The target is a bacterial toxin 44 domain-containing protein from Gammaproteobacteria.

Target sequence: MKYYPYAPPDVSLDKNMEEAKSQSKLPSALLFYGWFYLKVRNKGDWDFKQGQSQYESFGNFHYGAVGTAAGIPAEVLLRAAGAAQRVAGTTSENFNNWWSESPYGDDPVDQVWITAGIEYAKSKGY

Starting minibinder sequence: DEDEEEEDLVKLAAKAAKKLSKSPTDKKIVKALVEVVKKSKGRKGFRFIAVMFMTQMKVSGGDMMKFYEAVFENQ

Computed backbone of the complex, before any changes:
């Protein structure tokens, strides 16, 4: 049984998944990834933990789900999360590196929530 | 946590996409992405985007590490 994390009010993950799928039709992967980054970055529309740490798990879950709905492979989502930690300076040597093995420089707990979001999107037919 | 200009990031991504549609090899991909990151003064968004793109294109871990060395260690 999959665990759905505590979510902010008035946020529809399923609607955001539909939006992400629509945007995946952009003419190149770099253009699409540019759009995706602007949504999920700190202070972006899909940054749900801003000032609200109780939504951190939902943020990771949402990231995995919308990425998967858009057709982004799981490895891309998981490595990019580790790269974001490297940029922020919050990695640990115990978490490996984004260019090497899981958890790609990310906290394993975050990787679990991202993976759960990926599975949620797949369960919805994506 | 640093704000990035939305318009500038999209323009950089578009320019890189145009360049890379002509250069399929791992080394050319990394070289092009390094150039864009350096022109953006190491902007966080494009480093993130570059990692996603390299992973999608199945760039080897060794070449990804060269990207890291070129643009993360020179922060």
């Amino acid at each position: 049984m999959k665990y759905y994390p505590y979510a902010p009010p008035d946020v529809s993950l399923d609607k955001n998944m539909e939006e992400a799928k629509s945007q995946s039709k952009l003419p190149s992967a770099l253009l699409f990834y540019g759009w995706f980054y602007l949504k999920v970055r700190n202070k972006g529309d899909w940054d749900f933990k801003q000032g609200q740490s109780q939504y951190e798990s939902f943020g990771n879950f949402h990231y995995g789900a919308v990425g998967t709905a858009a057709g982004i492979p799981a490895e891309v989502l998981l490595r990019a999360a580790g790269a974001a930690q490297r940029v922020a300076g919050t990695t640990s040597e115990n978490f490996n590196n984004w260019w090497s093995e899981s958890p790609y420089g990310d906290d394993p707990v975050d990787q679990v929530w991202i993976t759960a979001g990926i599975e949620y999107a797949k369960s919805k037919g994506y | 946590d640093e704000d990035e200009e939305e318009e500038d990031l999209v323009k950089l991504a578009a320019k890189a996409a145009k360049k890379l549609s002509k250069s399929p090899t791992d080394k050319k991909i990394v070289k092009a992405l390094v150039e864009v990151v350096k022109k953006s003064k190491g902007r966080k968004g494009f480093r993130f985007i570059a990692v996603m793109f390299m992973t999608q294109m199945k760039v080897s871990g060794g070449d990804m590490m060269k990207f890291y060395e070129a643009v993360f260690e020179n922060q």

All structures and binding changes described here were predicted by computation, not measured.

## Variant 1

The first variant was T55V+G61S. The binder's Thr55 lay against target Glu75, Val76 and Arg79, while its Gly61 grazed target Trp99. Predicted binding was improved, making this the reference, the best design so far and the base for further changes.

Val55 kept the same neighbours, and Ser61 hydrogen-bonded to the backbone of target Trp99. Either that bond or a more hydrophobic side chain beside target Val76 could explain the gain.

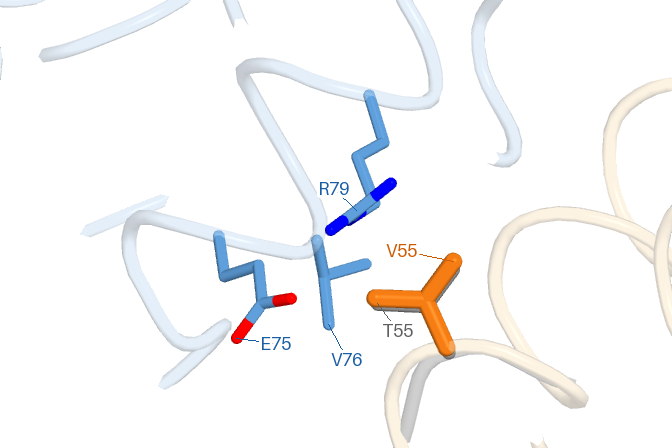
T55V beside target Glu75, Val76 and Arg79, with the old side chain gray, the new one orange and target residues blue. Dashes in these pictures mark polar contacts in a single prediction; the description keeps to bonds found in a majority of the models.

## Variant 2

L9I+A13T+F53Y+M65K changed three binder helices. Leu9 had touched target Gly34, Tyr37 and Leu38; Ala13, target Leu30 and Leu31; Phe53, target Ala29 and Leu30; and Met65, target Trp99. The set was predicted to be advantageous and became the reference.

Each replacement kept its partners, while binder Glu5 reached target Tyr37 and Arg41, and binder Ala17 met target Leu30. Helix 1 may have settled more snugly, though no single change can be credited.

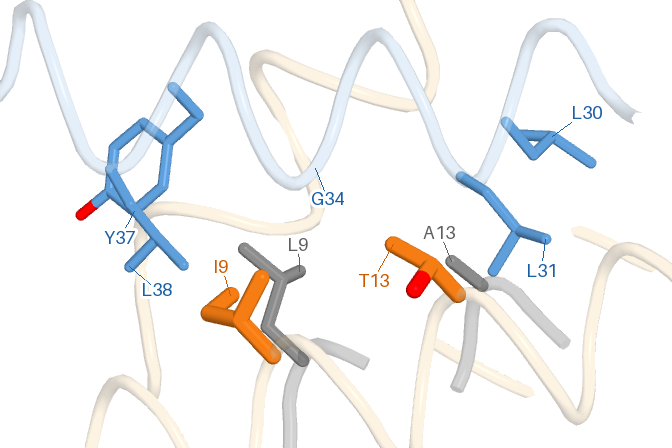
L9I+A13T with target Leu30, Leu31, Gly34, Tyr37 and Leu38.

## Variant 3

In T13S+K19L+A32V+Q56A, binder Lys19 and Ala32 had no lasting target contact. Thr13 touched target Leu30 and Leu31, and Gln56 hydrogen-bonded to target Tyr33. Predicted binding was sharply reduced.

Neither Ser13 nor Ala56 held onto the target, the binder shifted, and its Ser61 lost the bond to target Trp99. Shortening two interface side chains together probably loosened the fit.

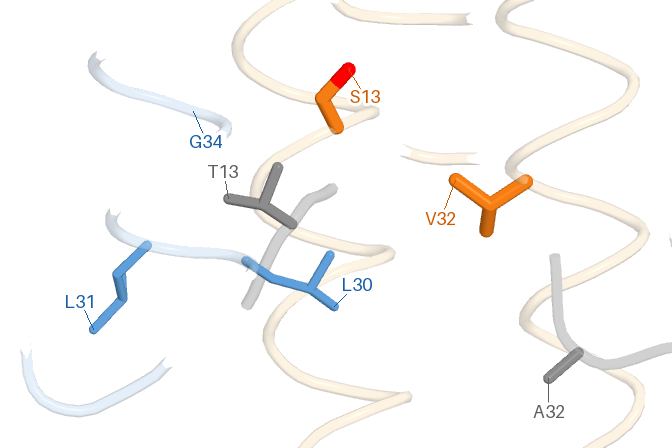
T13S+A32V, shown with target Leu30, Leu31 and Gly34.

## Variant 4

Next came A17S+R47F+M64L. Binder Ala17 had rested on target Leu30, Arg47 on target Val87, and Met64 on target Trp98 and Trp99. These changes were expected to help and were carried into a new reference.

Ser17 hydrogen-bonded to target Ser28, Phe47 spanned target Ala83, Val87 and Trp98, and Leu64 kept both tryptophans. An aromatic ring plausibly suited that nonpolar patch better than a charged arginine, although the new bond may also have offset contacts lost elsewhere.

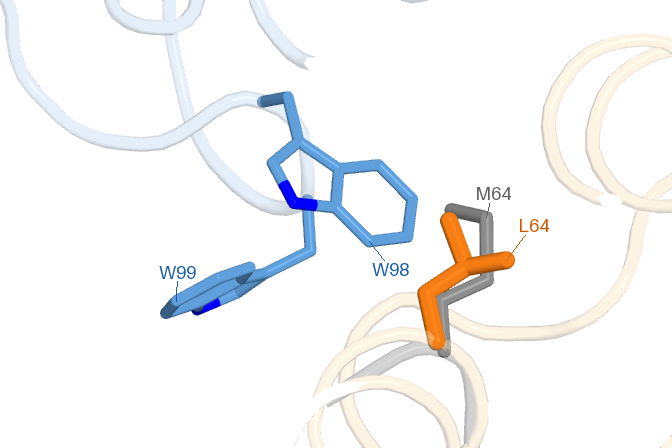
M64L beside target Trp98 and Trp99.

## Variant 5

E5K+V51I+V55A+F72L replaced binder Glu5, which hydrogen-bonded to target Tyr37 and formed a salt bridge with target Arg41. Val51 had touched target Ala80, Ala83 and Trp98; Val55, target Glu75, Val76 and Arg79; and Phe72, target Val87. The combination was predicted to be very damaging.

Lys5 and Leu72 disengaged, Ile51 lost target Ala80, and Ala55 retained only target Val76. Charge repulsion near target Arg41 and thinner packing were both likely costs.

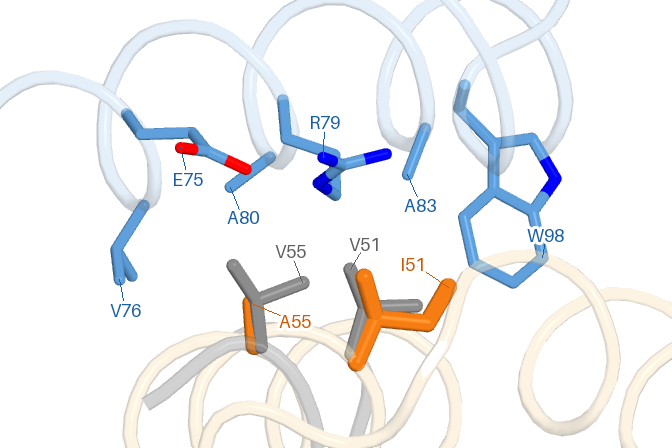
V51I+V55A with target Glu75, Val76, Arg79, Ala80, Ala83 and Trp98.

## Variant 6

S61G+Y68R altered two of the binder's hydrogen-bonding residues. Ser61 bonded to target Trp99, and Tyr68 to target Arg86 while leaning on Trp98 and Trp99. Predicted binding was reduced.

Both bonds disappeared, though Arg68 still met the tryptophans. Glycine has no hydroxyl to offer, and a positive charge may have been unwelcome near target Arg86.

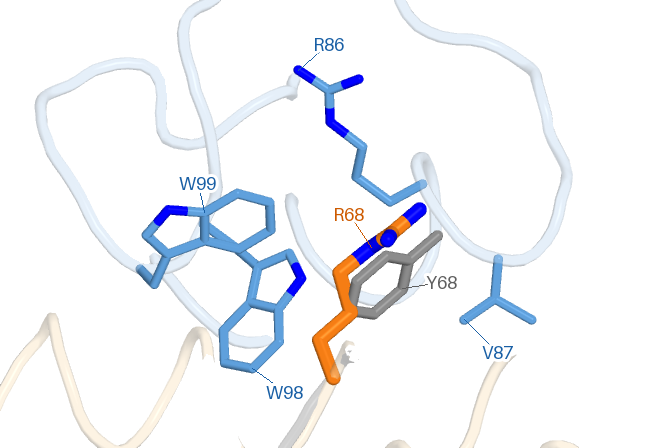
Y68R among target Arg86, Val87, Trp98 and Trp99.

## Variant 7

In S17T+Y68F, binder Ser17 had been hydrogen-bonded to target Ser28, and Tyr68 to target Arg86. The pair was predicted to be tolerated, with no clear gain, so the reference stayed.

Thr17 preserved its bond. Phe68 lost its bond but still lay against target Arg86, Trp98 and Trp99, suggesting that the ring mattered more than the hydroxyl.

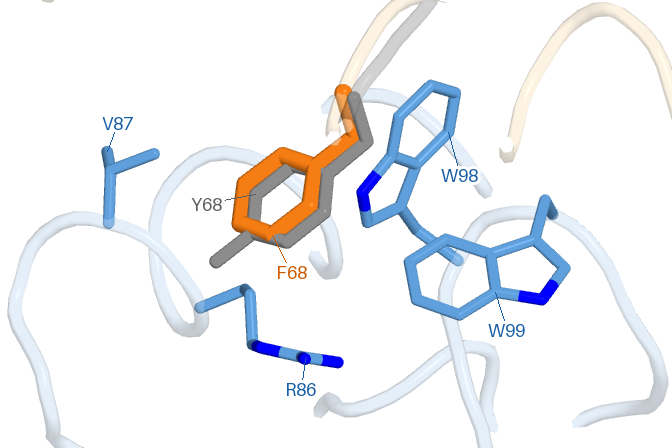
Y68F among target Arg86, Val87, Trp98 and Trp99.

## Variant 8

F48V+Q56M+Y68W+F72I included binder Phe48, which sat among target Tyr37, Val40, Ala80 and Ala84. Gln56 and Tyr68 had bonded to target Tyr33 and Arg86, respectively, and Phe72 touched target Val87. This variant was expected to hurt binding.

Val48 lost target Val40 and Ala80, both hydrogen bonds vanished, and Ile72 fell out of contact. The wider reach of Met56 and Trp68 apparently could not compensate.

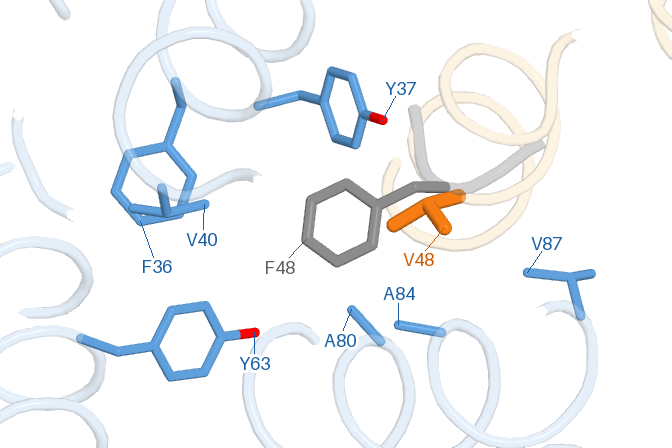
F48V with target residues including Tyr37, Val40, Ala80 and Ala84.

## Variant 9

E6K+Q56A+K66A changed binder Glu6, beside target Leu38; Gln56, bonded to target Tyr33; and Lys66, which had no regular target partner. The changes were predicted to be damaging.

Lys6 still met target Leu38, but Ala56 only brushed target Tyr33 and Val76. Losing the glutamine's bond was a plausible cause, consistent with variant 3, though the altered charges could have contributed.

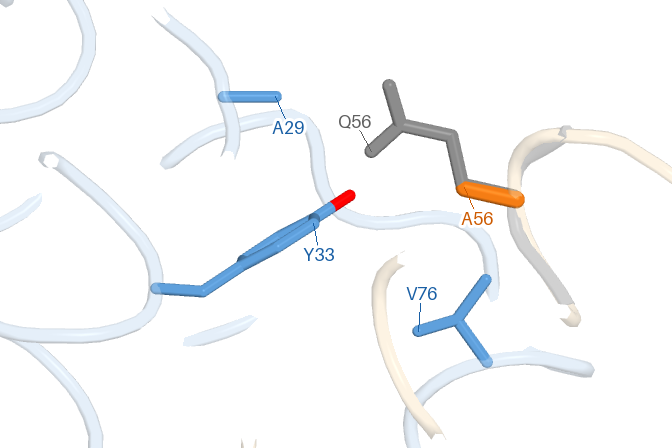
Q56A near target Ala29, Tyr33 and Val76.

## Variant 10

Before I9M+F47L+K65N+Y68V, binder Ile9 touched target Gly34, Tyr37 and Leu38. Phe47, Lys65 and Tyr68 together covered target Ala83, Arg86, Val87, Trp98 and Trp99. Predicted binding was greatly reduced.

Met9 kept its neighbours, but Leu47 held only target Val87 and Val68 only target Trp99, which Asn65 scarcely reached. The smaller side chains probably left the tryptophan patch poorly covered.

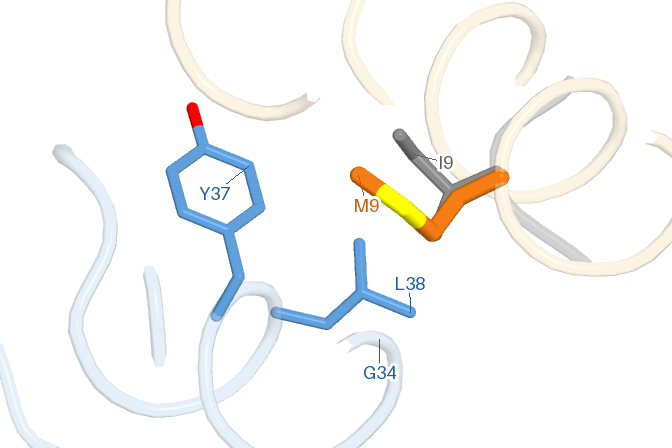
I9M against target Gly34, Tyr37 and Leu38.

## Variant 11

E5D+I49E+Y68L involved binder Glu5, bonded to target Tyr37 and Arg41; Ile49, against target Tyr33, Gly34 and Tyr37; and Tyr68, on the target's tryptophan patch. It was expected to hurt considerably.

Asp5 made no lasting contact, Glu49 lost target Tyr37, and Leu68 lost target Trp98 and the bond to Arg86. Aspartate may have been too short, and a charge at position 49 was probably costly to bury.

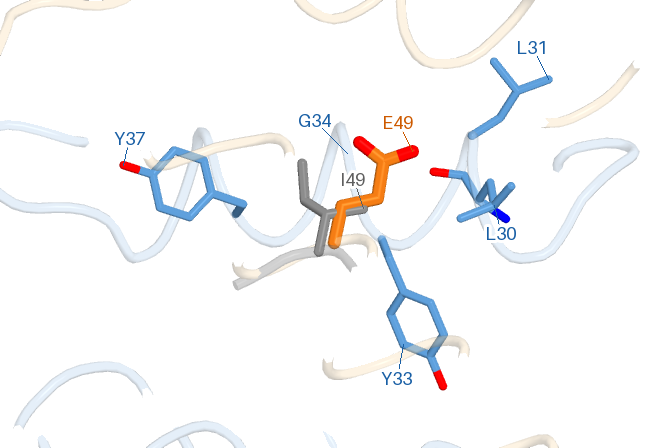
I49E with target Leu30, Leu31, Tyr33, Gly34 and Tyr37.

## Variant 12

In G45Y+K65L, binder Gly45 had only skimmed target Tyr37, while Lys65 lay along target Trp99. The pair was predicted to be highly damaging.

Tyr45 now pressed against target Tyr37 and Leu65 kept its partner, but binder Glu5 lost its packing against Tyr37, and binder Glu2 its backbone bond to target Arg41. The added ring may have crowded helix 1 aside.

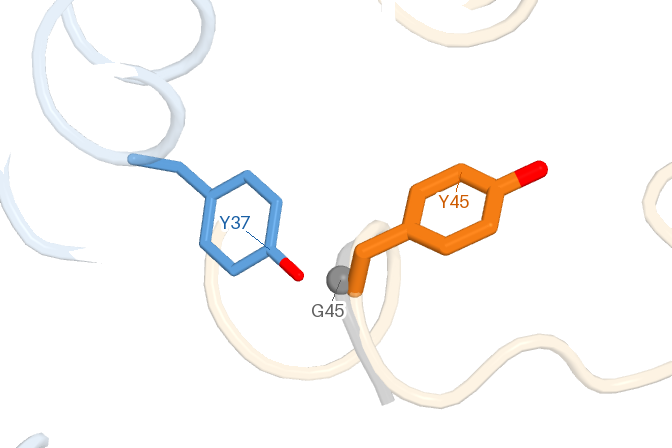
G45Y beside target Tyr37.

## Variant 13

I9M+A16V+F47G changed binder Ile9, on target Gly34, Tyr37 and Leu38; Ala16, just within reach of target Leu30; and Phe47, across target Ala83, Val87 and Trp98. Predicted binding was much reduced.

Val16 settled against target Leu30, but Met9 lost target Leu38, and Gly47 had no stable partner. Removing the ring likely contributed, alongside bonds lost by binder Glu2 and Glu5.

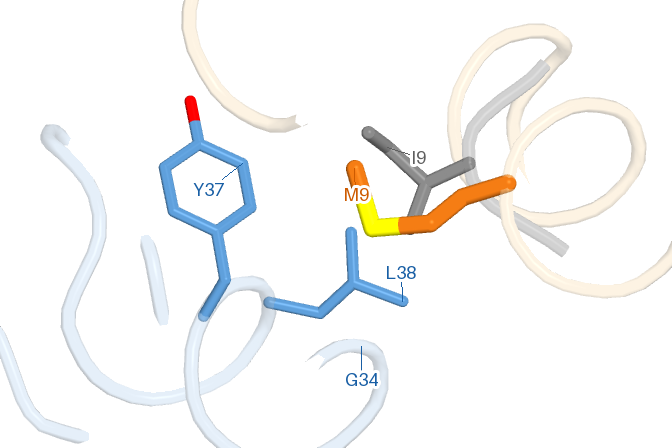
I9M with target Gly34, Tyr37 and Leu38.

## Variant 14

E6N+L64I+K65R replaced binder Glu6, next to target Leu38; Leu64, touching target Trp98 and Trp99; and Lys65, also on Trp99. These changes were expected to hurt substantially.

Asn6 gained a hydrogen bond to target Arg41, while binder Glu2 and Glu5 lost their bonds to it. Arg65 kept target Trp99, but Ile64 did not. Asparagine may have diverted the arginine, and isoleucine's different branching may have limited its reach.

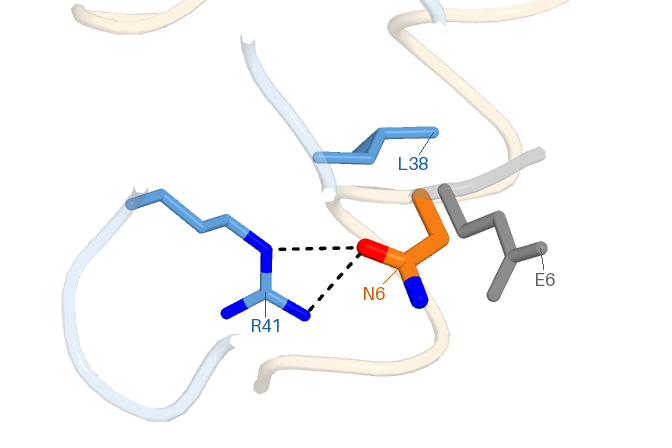
E6N near target Leu38 and Arg41.

## Variant 15

I9V+A14L stayed within binder helix 1, where Ile9 met target Gly34, Tyr37 and Leu38, and Ala14 grazed target Leu31. Predicted binding was reduced.

Val9 kept the same partners and Leu14 made firmer contact with target Leu31, so the contacts did not explain this result.

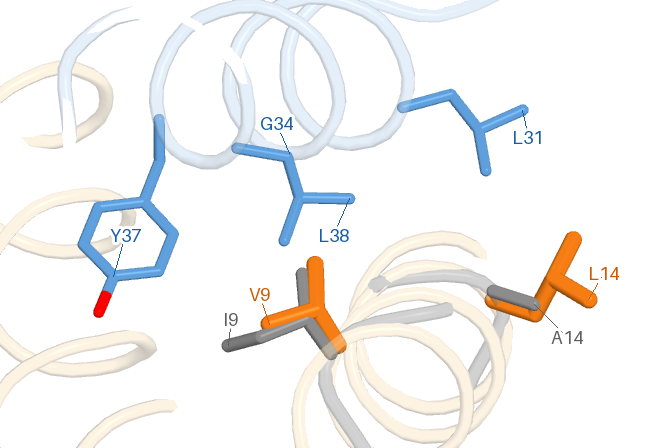
I9V+A14L with target Leu31, Gly34, Tyr37 and Leu38.

## Variant 16

F48V+M52V altered binder helix 3. Phe48 had touched target Tyr37, Val40, Ala80 and Ala84, and Met52 reached target Tyr33, Phe36, Ile72, Val76 and Ala80. The pair was predicted to be severely damaging.

Val48 retained only target Ala84, and Val52 only target Tyr33 and Val76. Valines were probably too short to fill this hydrophobic space between the target's helices.

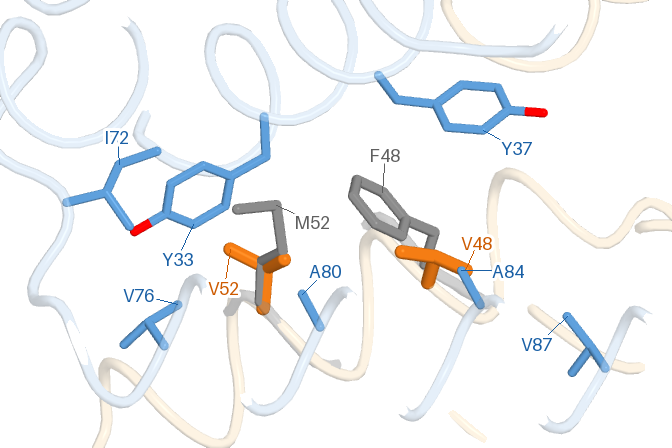
F48V+M52V with target residues including Tyr33, Tyr37, Ile72, Val76, Ala80 and Ala84.

## Variant 17

In E5R+L20Q+V51I, binder Glu5 had bonded to target Tyr37 and Arg41, Leu20 brushed target Leu30, and Val51 met target Ala80, Ala83 and Trp98. Predicted binding was strongly reduced.

Arg5 disengaged, Gln20 stayed peripheral, and Ile51 lost both alanines. As in variant 5, a positive charge at position 5 came with extra bulk at 51, so either could have been responsible.

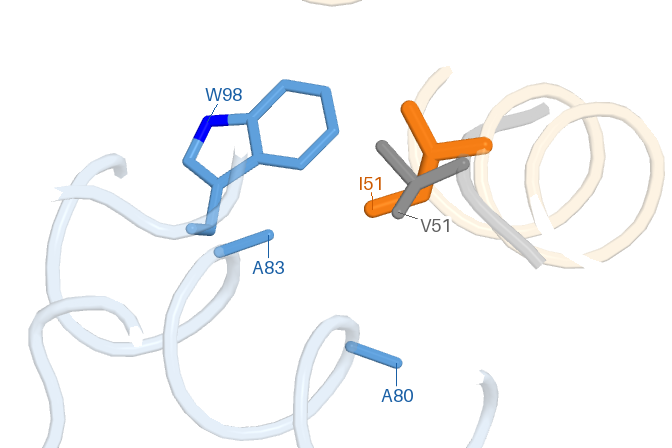
V51I beside target Ala80, Ala83 and Trp98.

## Variant 18

F48L+Y53Q+V55I changed binder Phe48, among target Tyr37, Val40, Ala80 and Ala84; Tyr53, on target Ala29 and Leu30; and Val55, by target Glu75, Val76 and Arg79. The set was expected to hurt.

Leu48 moved to target Ala83, Ala84 and Val87. Gln53 lost target Ala29 but bonded to the backbone of Leu30, and Ile55 kept its neighbours. Leucine apparently could not bridge the target's helices as phenylalanine had.

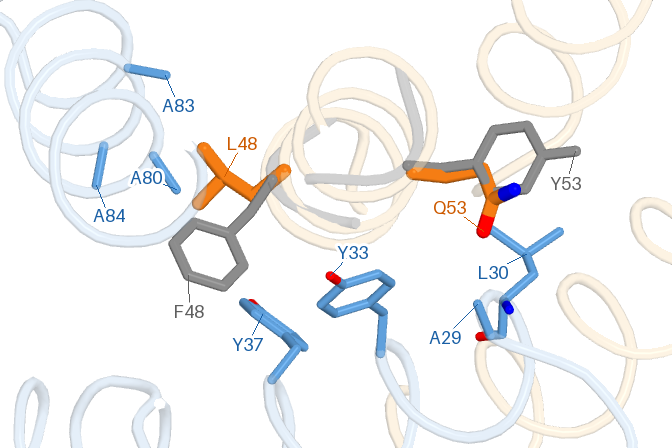
F48L+Y53Q with target residues including Ala29, Leu30, Tyr37, Ala83 and Ala84.

## What the predictions favored

Variant 4 was the best overall, with predicted binding greatly improved over the start and a confidently modelled interface. It carried L9I+A13T+A17S+R47F+F53Y+T55V+G61S+M64L+M65K.

Final sequence: DEDEEEEDIVKLTAKASKKLSKSPTDKKIVKALVEVVKKSKGRKGFFFIAVMYMVQMKVSSGDLKKFYEAVFENQ

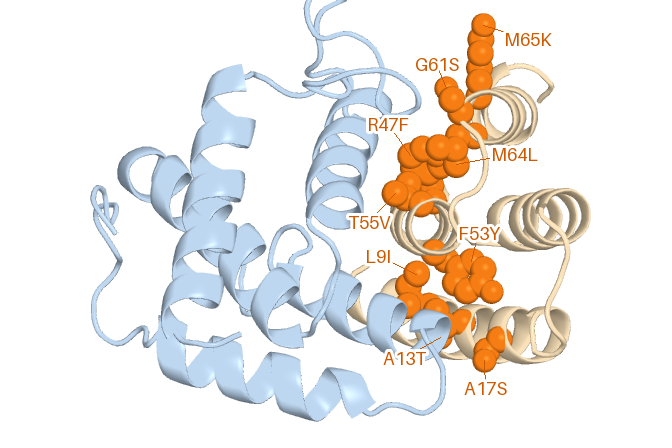
The final complex, with the target pale blue, the binder pale orange and side chains that differ from the start as orange spheres.

Because changes always came in groups, preferences at single positions remain inferences. The predictions favored a hydrophobic centre on binder helix 3: large Phe48 and Met52 reaching between the target's helices, nonpolar Ile49 beside them, and compact valines at 51 and 55. Around target Trp98 and Trp99, they favored aromatic rings at binder positions 47 and 68, with tyrosine or phenylalanine at the latter, and leucine at 64. On binder helix 1, Ile9 and Thr13 covered the target stretch from Leu30 to Leu38.

The preferred polar partners were glutamate at binder position 5 for target Tyr37 and Arg41, glutamine at 56 for target Tyr33, and small hydroxyl side chains at 17 and 61 for target Ser28 and the Trp99 backbone. The predictions argued against shrinking the large hydrophobic residues, adding bulk at binder positions 45 or 51, burying a charge at 49, or facing the target's Arg41 and Arg86 with positive side chains.